Nanobody substitutions against a bacterial DUF1330 protein

The target was a bacterial protein containing a DUF1330 domain. Its site was a largely helical surface with a hydrophobic patch, polar and charged edges, and an adjoining loop near the N-terminus.

Target sequence: MNVENQVQPDPEQIALFVKTEGPVCMVNLLKFKERAEYADGRTTDLTGYEAYSLYATQMRKLVEASGGTFHFTAACVGMLLGKVDEEWDWVGIVEYPSTRAMLEIASSEAFQSIEVHRVAGLKGQLNITTQQSDL

Starting nanobody: EVQLVESGGGLVQPGGSLRLSCTASGMIFFYFIMGWYRQAPGNQRELAATIDIFDEAKYADSVKGRFTISRDKNTVYLQMNSLKPEDTAVYYCHLKLYYFGRGSEDYWGQGTQVTVSS

This is the structural model for those sequences.
């Protein structure tokens, strides 16, 4: 099993994502850079986590305004079972009322204005589309 | 490199039909909107129809019920029925391509002439 963290979805992943109907709970497995690296070359003392937090604070507001919810956010503190070459630092589970709601946020000017912080702090992630189950 | 390849157009009598197509290639994208704008002589370029990645279409009031936009992957089609002389214009394929977190870019085709004349 190969695992490849990324910062952007592929067109084929987007094509499958848009076909999912109903609310989605997005499971984010996040890996931060040690130091933030801004695309515009600005100087900063921020860690990757600190830069990502600037994004996440505002993103929560955008998600809630769309009718979504941050269900769970937590630091990863260790692997009880399983092995990966590079462990994730944080988990976030975010519900959106639809895949359209999520993509509309991600295409918005408000998102664009904070995405600079996300990319500055994020080394890579998995973003897993899930739907809530009875179990 | 993003490229738009248009086809269709031509001369048709009033009441006739034409089908335009536009294929986008060479792109990496997060979200996109494709469609057609048209420009008659002496007028500003105006929206005719758009379709997004969710296949939701929007139409100008002047073409509703007569034009149908559809999409198959990176290719969009504009079926133009019950054509009127007022539909005579150059039709430009338009792509608004969003890059995840990096804003958007607009791409335009070369344009194809549609002429509705008896």
């Amino acid at each position: 099993m190969n695992v490849e963290n990324q910062v952007q979805p592929d067109p084929e992943q987007i094509a499958l994502f848009v076909k999912t109907e109903g609310p989605v709970c997005m499971v984010n497995l996040l890996k931060f850079k040690e130091r933030a690296e801004y695309a515009d070359g600005r100087t900063t003392d921020l860690t990757g986590y600190e830069a990502y937090s600037l994004y996440a604070t505002q993103m929560r507001k955008l998600v809630e305004a769309s009718g979504g919810t941050f269900h769970f956010t937590a630091a990863c503190v260790g692997m009880l079972l399983g092995k990966v070459d590079e462990e994730w630092d944080w988990v976030g589970i975010v519900e959106y009322p639809s895949t359209r709601a999520m993509l509309e946020i991600a295409s918005s000017e408000a998102f664009q204005s904070i995405e600079v912080h996300r990319v500055a702090g994020l080394k890579g992630q998995l973003n897993i589309t899930t739907q809530q189950s009875d179990l | 490199e993003v490229q738009l390849v248009e086809s269709g157009g031509g001369l048709v009598q009033p009441g006739g039909s034409l089908r335009l197509s536009c294929t986008a290639s060479g792109m990496i994208f997060f979200y996109f909107i494709m469609g057609w704008y048209r420009q008659a002589p002496g007028n500003q370029r105006e929206l005719a129809a758009t379709i997004d990645i969710f296949d939701e279409a929007k139409y100008a009031d002047s073409v509703k019920g007569r034009f149908t936009i559809s999409r198959d992957k990176n290719t969009v089609y504009l079926q133009m029925n019950s054509l009127k002389p007022e539909d005579t214009a150059v039709y430009y394929c338009h792509l608004k391509l969003y890059y995840f977190g990096r804003g958007s870019e607009d791409y335009w085709g070369q344009g194809t002439q549609v002429t509705v004349s008896s």

Numbering runs sequentially along each chain, not by an antibody scheme. All structures and effects on binding were computed, and none was tested experimentally.

Initially, CDR1 laid Phe29 on target Pro11, Phe30 among target Pro9, Ile14, Leu103 and Ala106, and Tyr31 on target Ser107. In CDR2, Ile53 and Phe54 covered target Val18, while Asp52 and Glu56 formed salt bridges with target Arg100. CDR3 placed Tyr98 on target Ser107 and Phe100 between the target's loop and its helix bearing Phe111, Glu115 and Arg118. Each variant was built on and compared with the best design so far, the incumbent.

1. In silico, F54Y+G101D raised affinity, and the variant became the incumbent. Phe54 had packed against target Val18, Thr99, Arg100 and Leu103. Tyrosine kept most of that packing and added hydrogen bonds to Thr99 and to the backbone of Thr99 and Arg100. In CDR3, Asp101 rested on target Val7, whereas glycine had only grazed the helix. The new hydrogen bonds may have helped, but the substitutions were not separated.

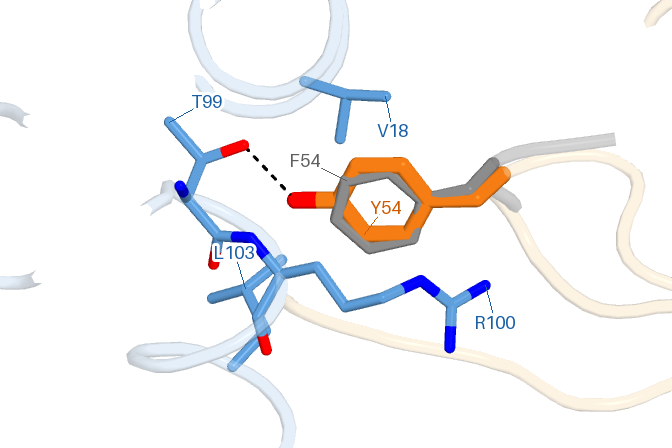
F54Y beside Val18, Thr99, Arg100 and Leu103, with the old side chain gray, the new one orange and target residues blue. Dashes in these pictures mark polar contacts in a single prediction; the text goes by what most predictions agree on, which may be fewer bonds.

2. With Y31W+R102Q+G103R, predicted binding was far looser, and no reliable pose emerged. Tyr31 had lain against target Leu103 and Ser107, Arg102 had made little contact, and the Gly103 backbone had hydrogen-bonded to target Glu115. A bulkier ring or the replacement of a flexible glycine could have disturbed the fit, but the cause remained unresolved.

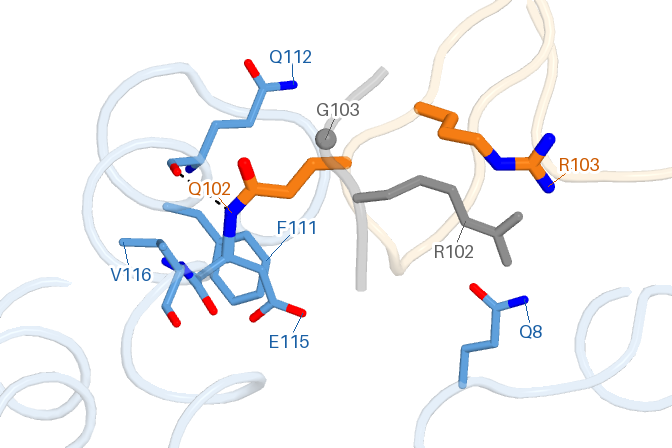
R102Q and G103R with target Gln8, Phe111, Gln112, Glu115 and Val116.

3. Modeled engagement by the F29G+Y99I variant stayed about the same, so the incumbent remained. Glycine gave up Phe29's packing on target Pro11 and Ile14, and Ile99 only brushed target Gln8, where tyrosine had packed. Meanwhile, binder Phe100 gained contact with target Phe111, and Asp101 with target Glu115 and Val119. Either the lost rings contributed little or these CDR3 adjustments compensated.

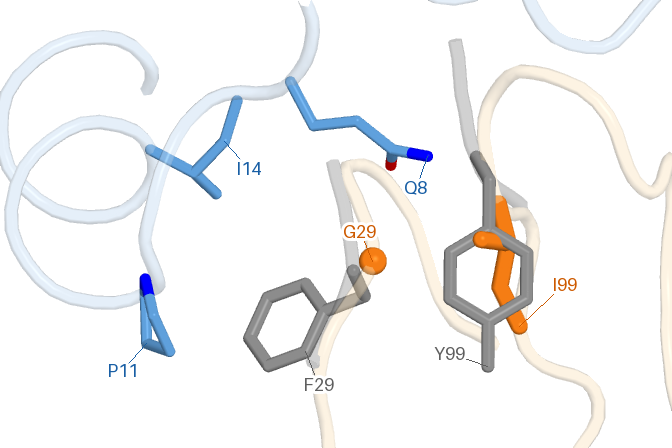
F29G and Y99I with target Gln8, Pro11 and Ile14.

4. For I28N+F30I+F100M, predicted affinity improved, and all three were carried forward. Position 28 remained peripheral. Ile30 kept phenylalanine's hydrophobic partners, target Pro9, Ile14, Leu103 and Ala106, while losing Ser107. Met100 preserved the backbone hydrogen bonds to target Gln8 and Arg118, but packed on Arg118 instead of Pro9 and Ala106. Aliphatic side chains may have fitted these spaces more easily than rigid rings.

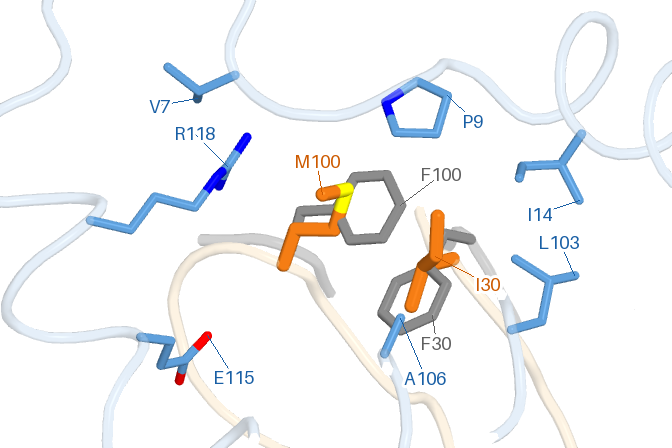
F100M and F30I with target Pro9, Ile14, Leu103, Ala106, Glu115 and Arg118.

5. The models indicated that M27L+I30F+G103Y should lower affinity. Position 27 still scarcely reached target Pro11, and Phe30 met the same residues as isoleucine. Tyr103 kept the backbone bond to target Glu115 and added packing on target Gln112, to which binder Ser104 now hydrogen-bonded. These added contacts did not explain the decline, although it was consistent with a preference for isoleucine at 30.

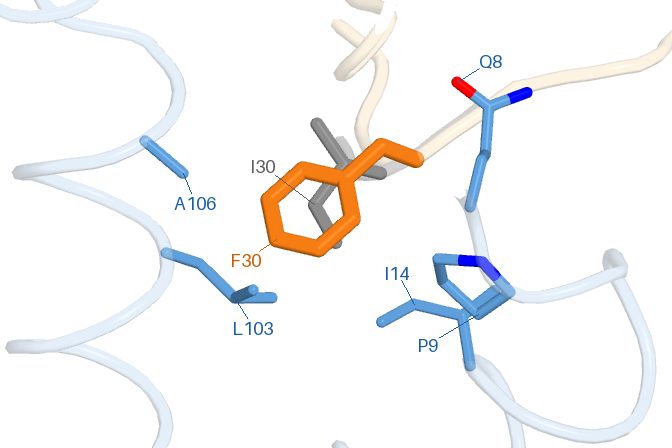
I30F with target Gln8, Pro9, Ile14, Leu103 and Ala106.

6. As for F29N+I53A+Y98F, it was predicted to bind much more loosely and could not be placed with confidence. Asparagine put a polar amide where Phe29 had covered target Pro11 and Ile14. Alanine shortened the side chain that had reached target Ile14 and Val18, and Phe98 lacked the hydroxyl of the tyrosine beside target Ser107. Thinning the hydrophobic cover from both CDR1 and CDR2 was a plausible cause.

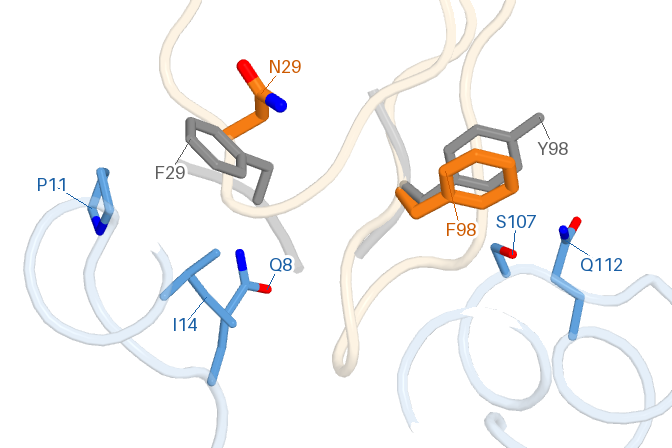
F29N and Y98F with target Gln8, Pro11, Ile14, Ser107 and Gln112.

7. Computed engagement by the I53K+Y54L variant fell sharply, leaving no dependable pose. Lysine introduced a charge where Ile53 had faced nonpolar target Ile14 and Val18. Leucine removed both the hydrogen-bonding hydroxyl of Tyr54 and its flat ring against target Val18, Arg100 and Leu103. Either could have undermined CDR2's seat on this patch.

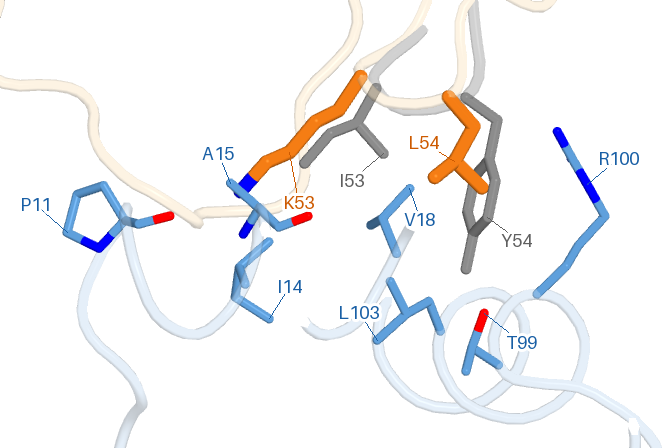
Y54L and I53K superimposed on the incumbent's pose, with target Ile14, Val18, Thr99, Arg100 and Leu103.

8. With F29Y+Y31I+S104G, predicted affinity worsened greatly. Tyr29 kept target Pro11 but lost Ile14, and Ile31 packed on target Leu103 rather than Ser107. Position 104 remained marginal. The unchanged binder Ile30 also lost target Leu103 and Ala106, suggesting that CDR1 had become less well seated in the hydrophobic patch.

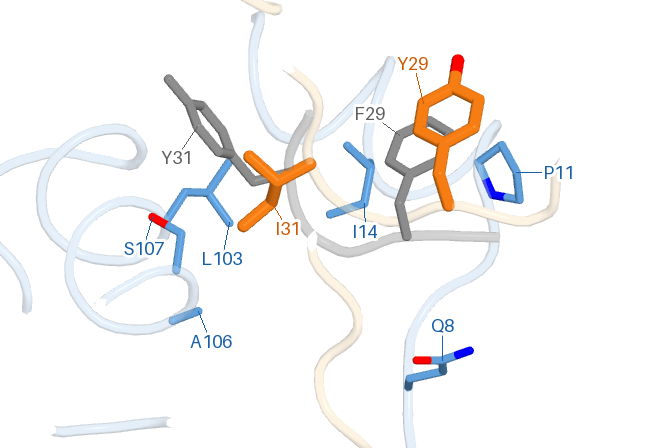
F29Y and Y31I with target Pro11, Ile14, Leu103, Ala106 and Ser107.

9. In silico, Y54D+Y99R+R102L reduced affinity severely, and the pose became uncertain. Aspartate might seem a natural partner for target Arg100, but binder Asp52 and Glu56 already served that charge, and it could not replace a ring against target Val18 and Leu103. Tyr99 had packed on target Gln8, and Arg102 had hydrogen-bonded to target Glu115 through its backbone, so CDR3 could also have contributed.

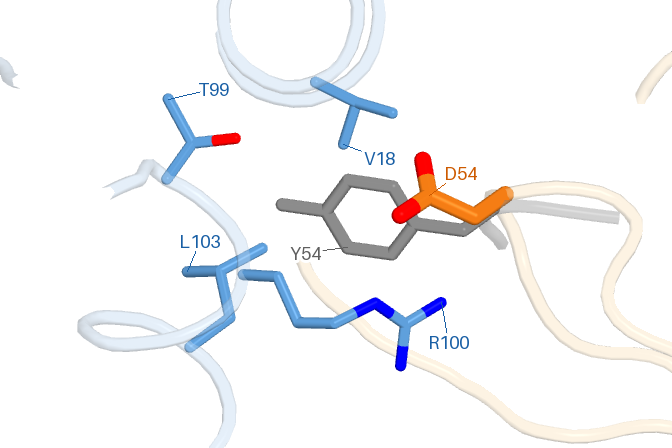
Y54D superimposed on the incumbent's pose, with target Val18, Thr99, Arg100 and Leu103.

10. The F29N+D101A variant was expected to bind far more loosely, again without a trustworthy pose. Asp101 had only skimmed target Val7, Gln8, Glu115 and Val119, whereas Phe29 had packed on target Pro11 and Ile14. Suspicion therefore fell on Asn29, shared with variant 6. Since glycine had been tolerated there, an ill-placed amide seemed a better explanation than loss of the ring alone.

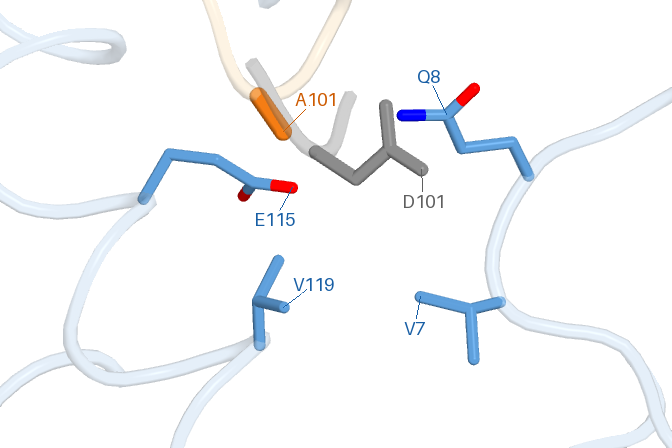
D101A with target Val7, Gln8, Glu115 and Val119.

11. Predicted engagement by the Y54F+D101G+R102K variant was essentially unchanged, and it was not adopted. Phe54 lost tyrosine's hydrogen bonds but packed on target Val18, Thr99, Arg100 and Leu103. Gly101 made only glancing contacts, and Lys102 lost the backbone bond to target Glu115. Both substitutions from variant 1 had been reversed without evident cost, suggesting that the ring at 54 mattered more than its hydroxyl in this background.

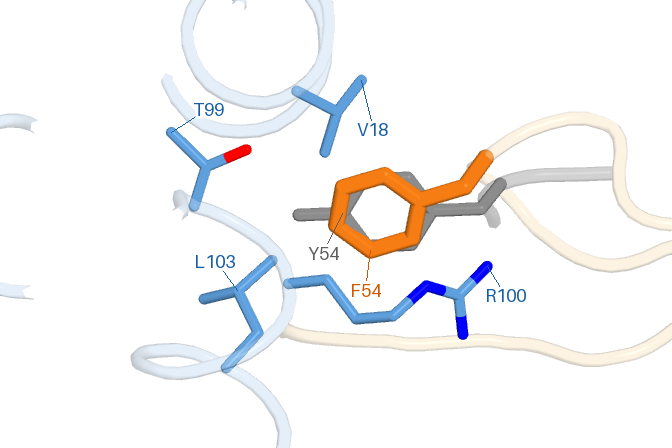
Y54F with target Val18, Thr99, Arg100 and Leu103.

12. For I53L+Y54F+G103P, computed affinity improved, making this the incumbent. Leu53 kept target Val18 but released Ile14, and Phe54 again traded hydrogen bonds for packing on target Thr99. Pro103 lost glycine's backbone bond to target Glu115. Elsewhere in CDR3, Tyr99 gained a backbone bond to target Gln112, and Met100 gained packing on target Phe111 while losing its bonds to Gln8 and Arg118. Proline may have stiffened the loop in a favorable shape, though its effect was not isolated.

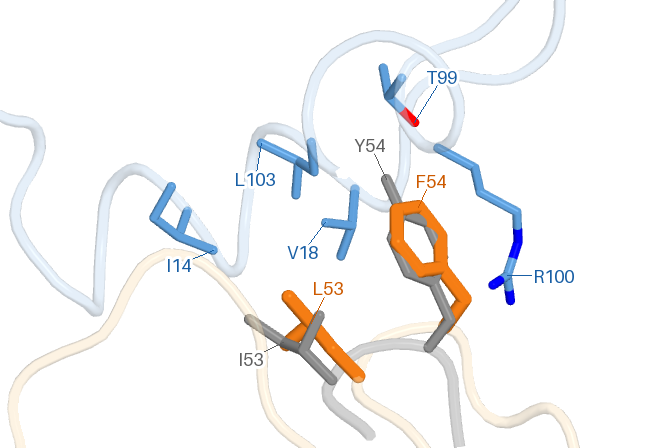
Y54F and I53L with target Ile14, Val18, Thr99, Arg100 and Leu103.

13. According to the models, E56R+Y99F should lower affinity drastically. Glu56 had paired with target Arg100, and arginine now put a like charge beside it. A new salt bridge to target Glu104 formed, but binder Asp52 also lost its bridge to Arg100. Phe99 packed on target Gln8 and gave up the backbone bond to Gln112. Disrupted charge pairing around Arg100 was the likeliest explanation.

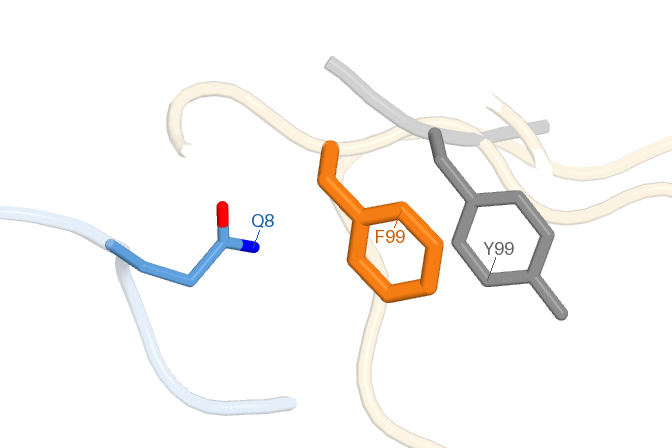
Y99F with target Gln8.

14. With F29Y+L53V, predicted binding was about as tight as the incumbent's, which was retained. Tyr29 covered target Pro11 and Ile14 as phenylalanine had, and Val53 still reached target Val18, although binder Ile30 lost target Leu103. Both conservative changes appeared tolerable. In hindsight, this pointed toward Y31I or S104G in variant 8, albeit in a different background.

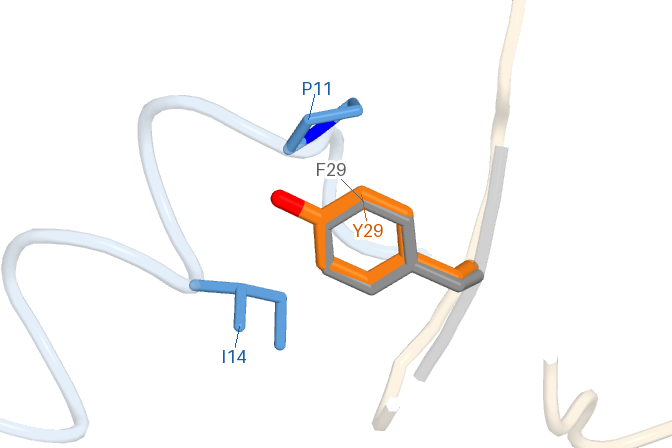
F29Y with target Pro11 and Ile14.

15. Modeled engagement by the I30F+F54N+Y98W variant dropped steeply, with no credible pose. Larger rings replaced Ile30, which had nestled among target Pro9, Leu103, Ala106 and Ser107, and Tyr98, which had also rested on Ser107. Asparagine removed the aromatic surface against target Val18 and Leu103. Phe30 had been accommodated before, whereas every nonaromatic residue at 54 had accompanied a loss of pose, making F54N the leading suspect.

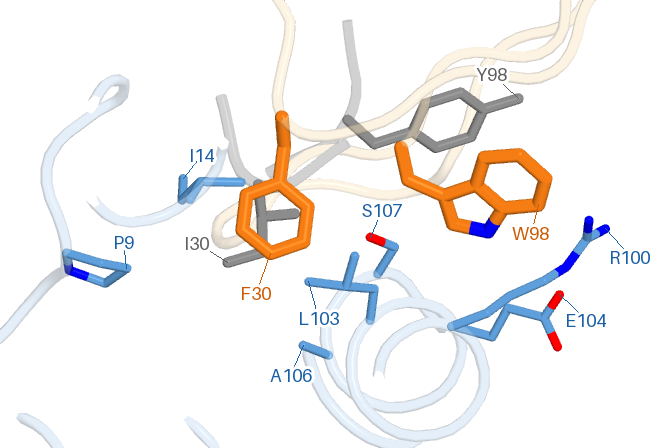
I30F and Y98W with target Pro9, Ile14, Leu103, Ala106 and Ser107.

16. For N28S+Y99R+M100H, expected affinity worsened considerably. Ser28 lost a faint contact with target Pro11, and Arg99 kept the backbone bond to target Gln112. His100 retained methionine's partners, target Phe111 and Glu115, adding a hydrogen bond to Glu115 and packing on Gln8. Binder Ile30 lost target Pro9, but the contacts hardly accounted for so large a decline.

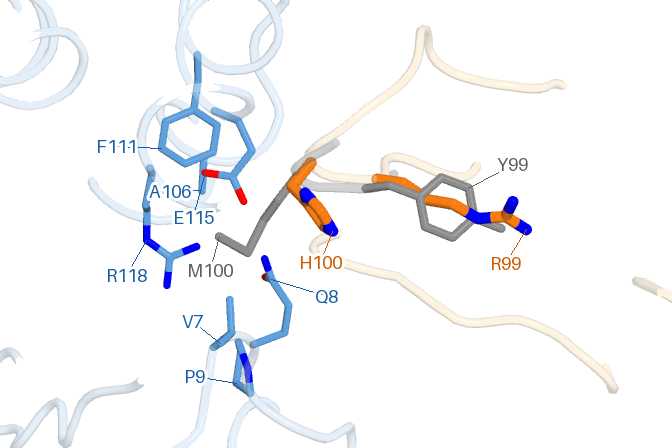
M100H and Y99R with target Gln8, Pro9, Phe111, Glu115 and Arg118.

The best design overall was variant 12, which differed from the start by I28N+F30I+I53L+F100M+G101D+G103P. It had a confidently modeled interface and was predicted to bind far better than the starting nanobody.

Final nanobody: EVQLVESGGGLVQPGGSLRLSCTASGMNFIYFIMGWYRQAPGNQRELAATIDLFDEAKYADSVKGRFTISRDKNTVYLQMNSLKPEDTAVYYCHLKLYYMDRPSEDYWGQGTQVTVSS

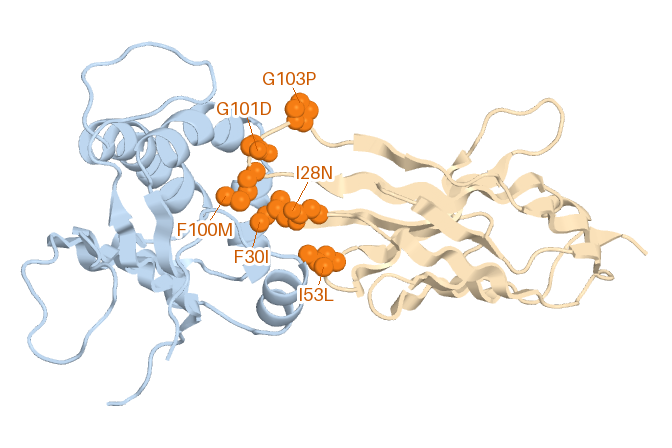
The final complex, with the target pale blue, the nanobody pale orange and side chains that differ from the start shown as orange spheres.

Although substitutions were always tested in groups, the predictions consistently favored hydrophobic cover of the target's central patch. That meant phenylalanine or tyrosine at binder position 54, against target Val18, Thr99, Arg100 and Leu103, and leucine, isoleucine or valine at 53, against Val18. Isoleucine appeared preferable at 30, among target Pro9, Leu103, Ala106 and Ser107. An aromatic residue at 29 suited target Pro11 and Ile14 but seemed dispensable.

At the edges, the models favored acidic residues at binder positions 52 and 56 for target Arg100, and tyrosine at 31 and 98, near target Ser107. The preferred CDR3 had methionine at 100 against target Phe111 and Glu115, proline at 103, and backbone hydrogen bonds from 99 and 102 to target Gln112.

The predictions argued against a nonaromatic residue at 54, alanine or lysine at 53, asparagine at 29, arginine at 99 and a positive charge facing target Arg100. Extra polar contacts were no assurance of tighter predicted binding.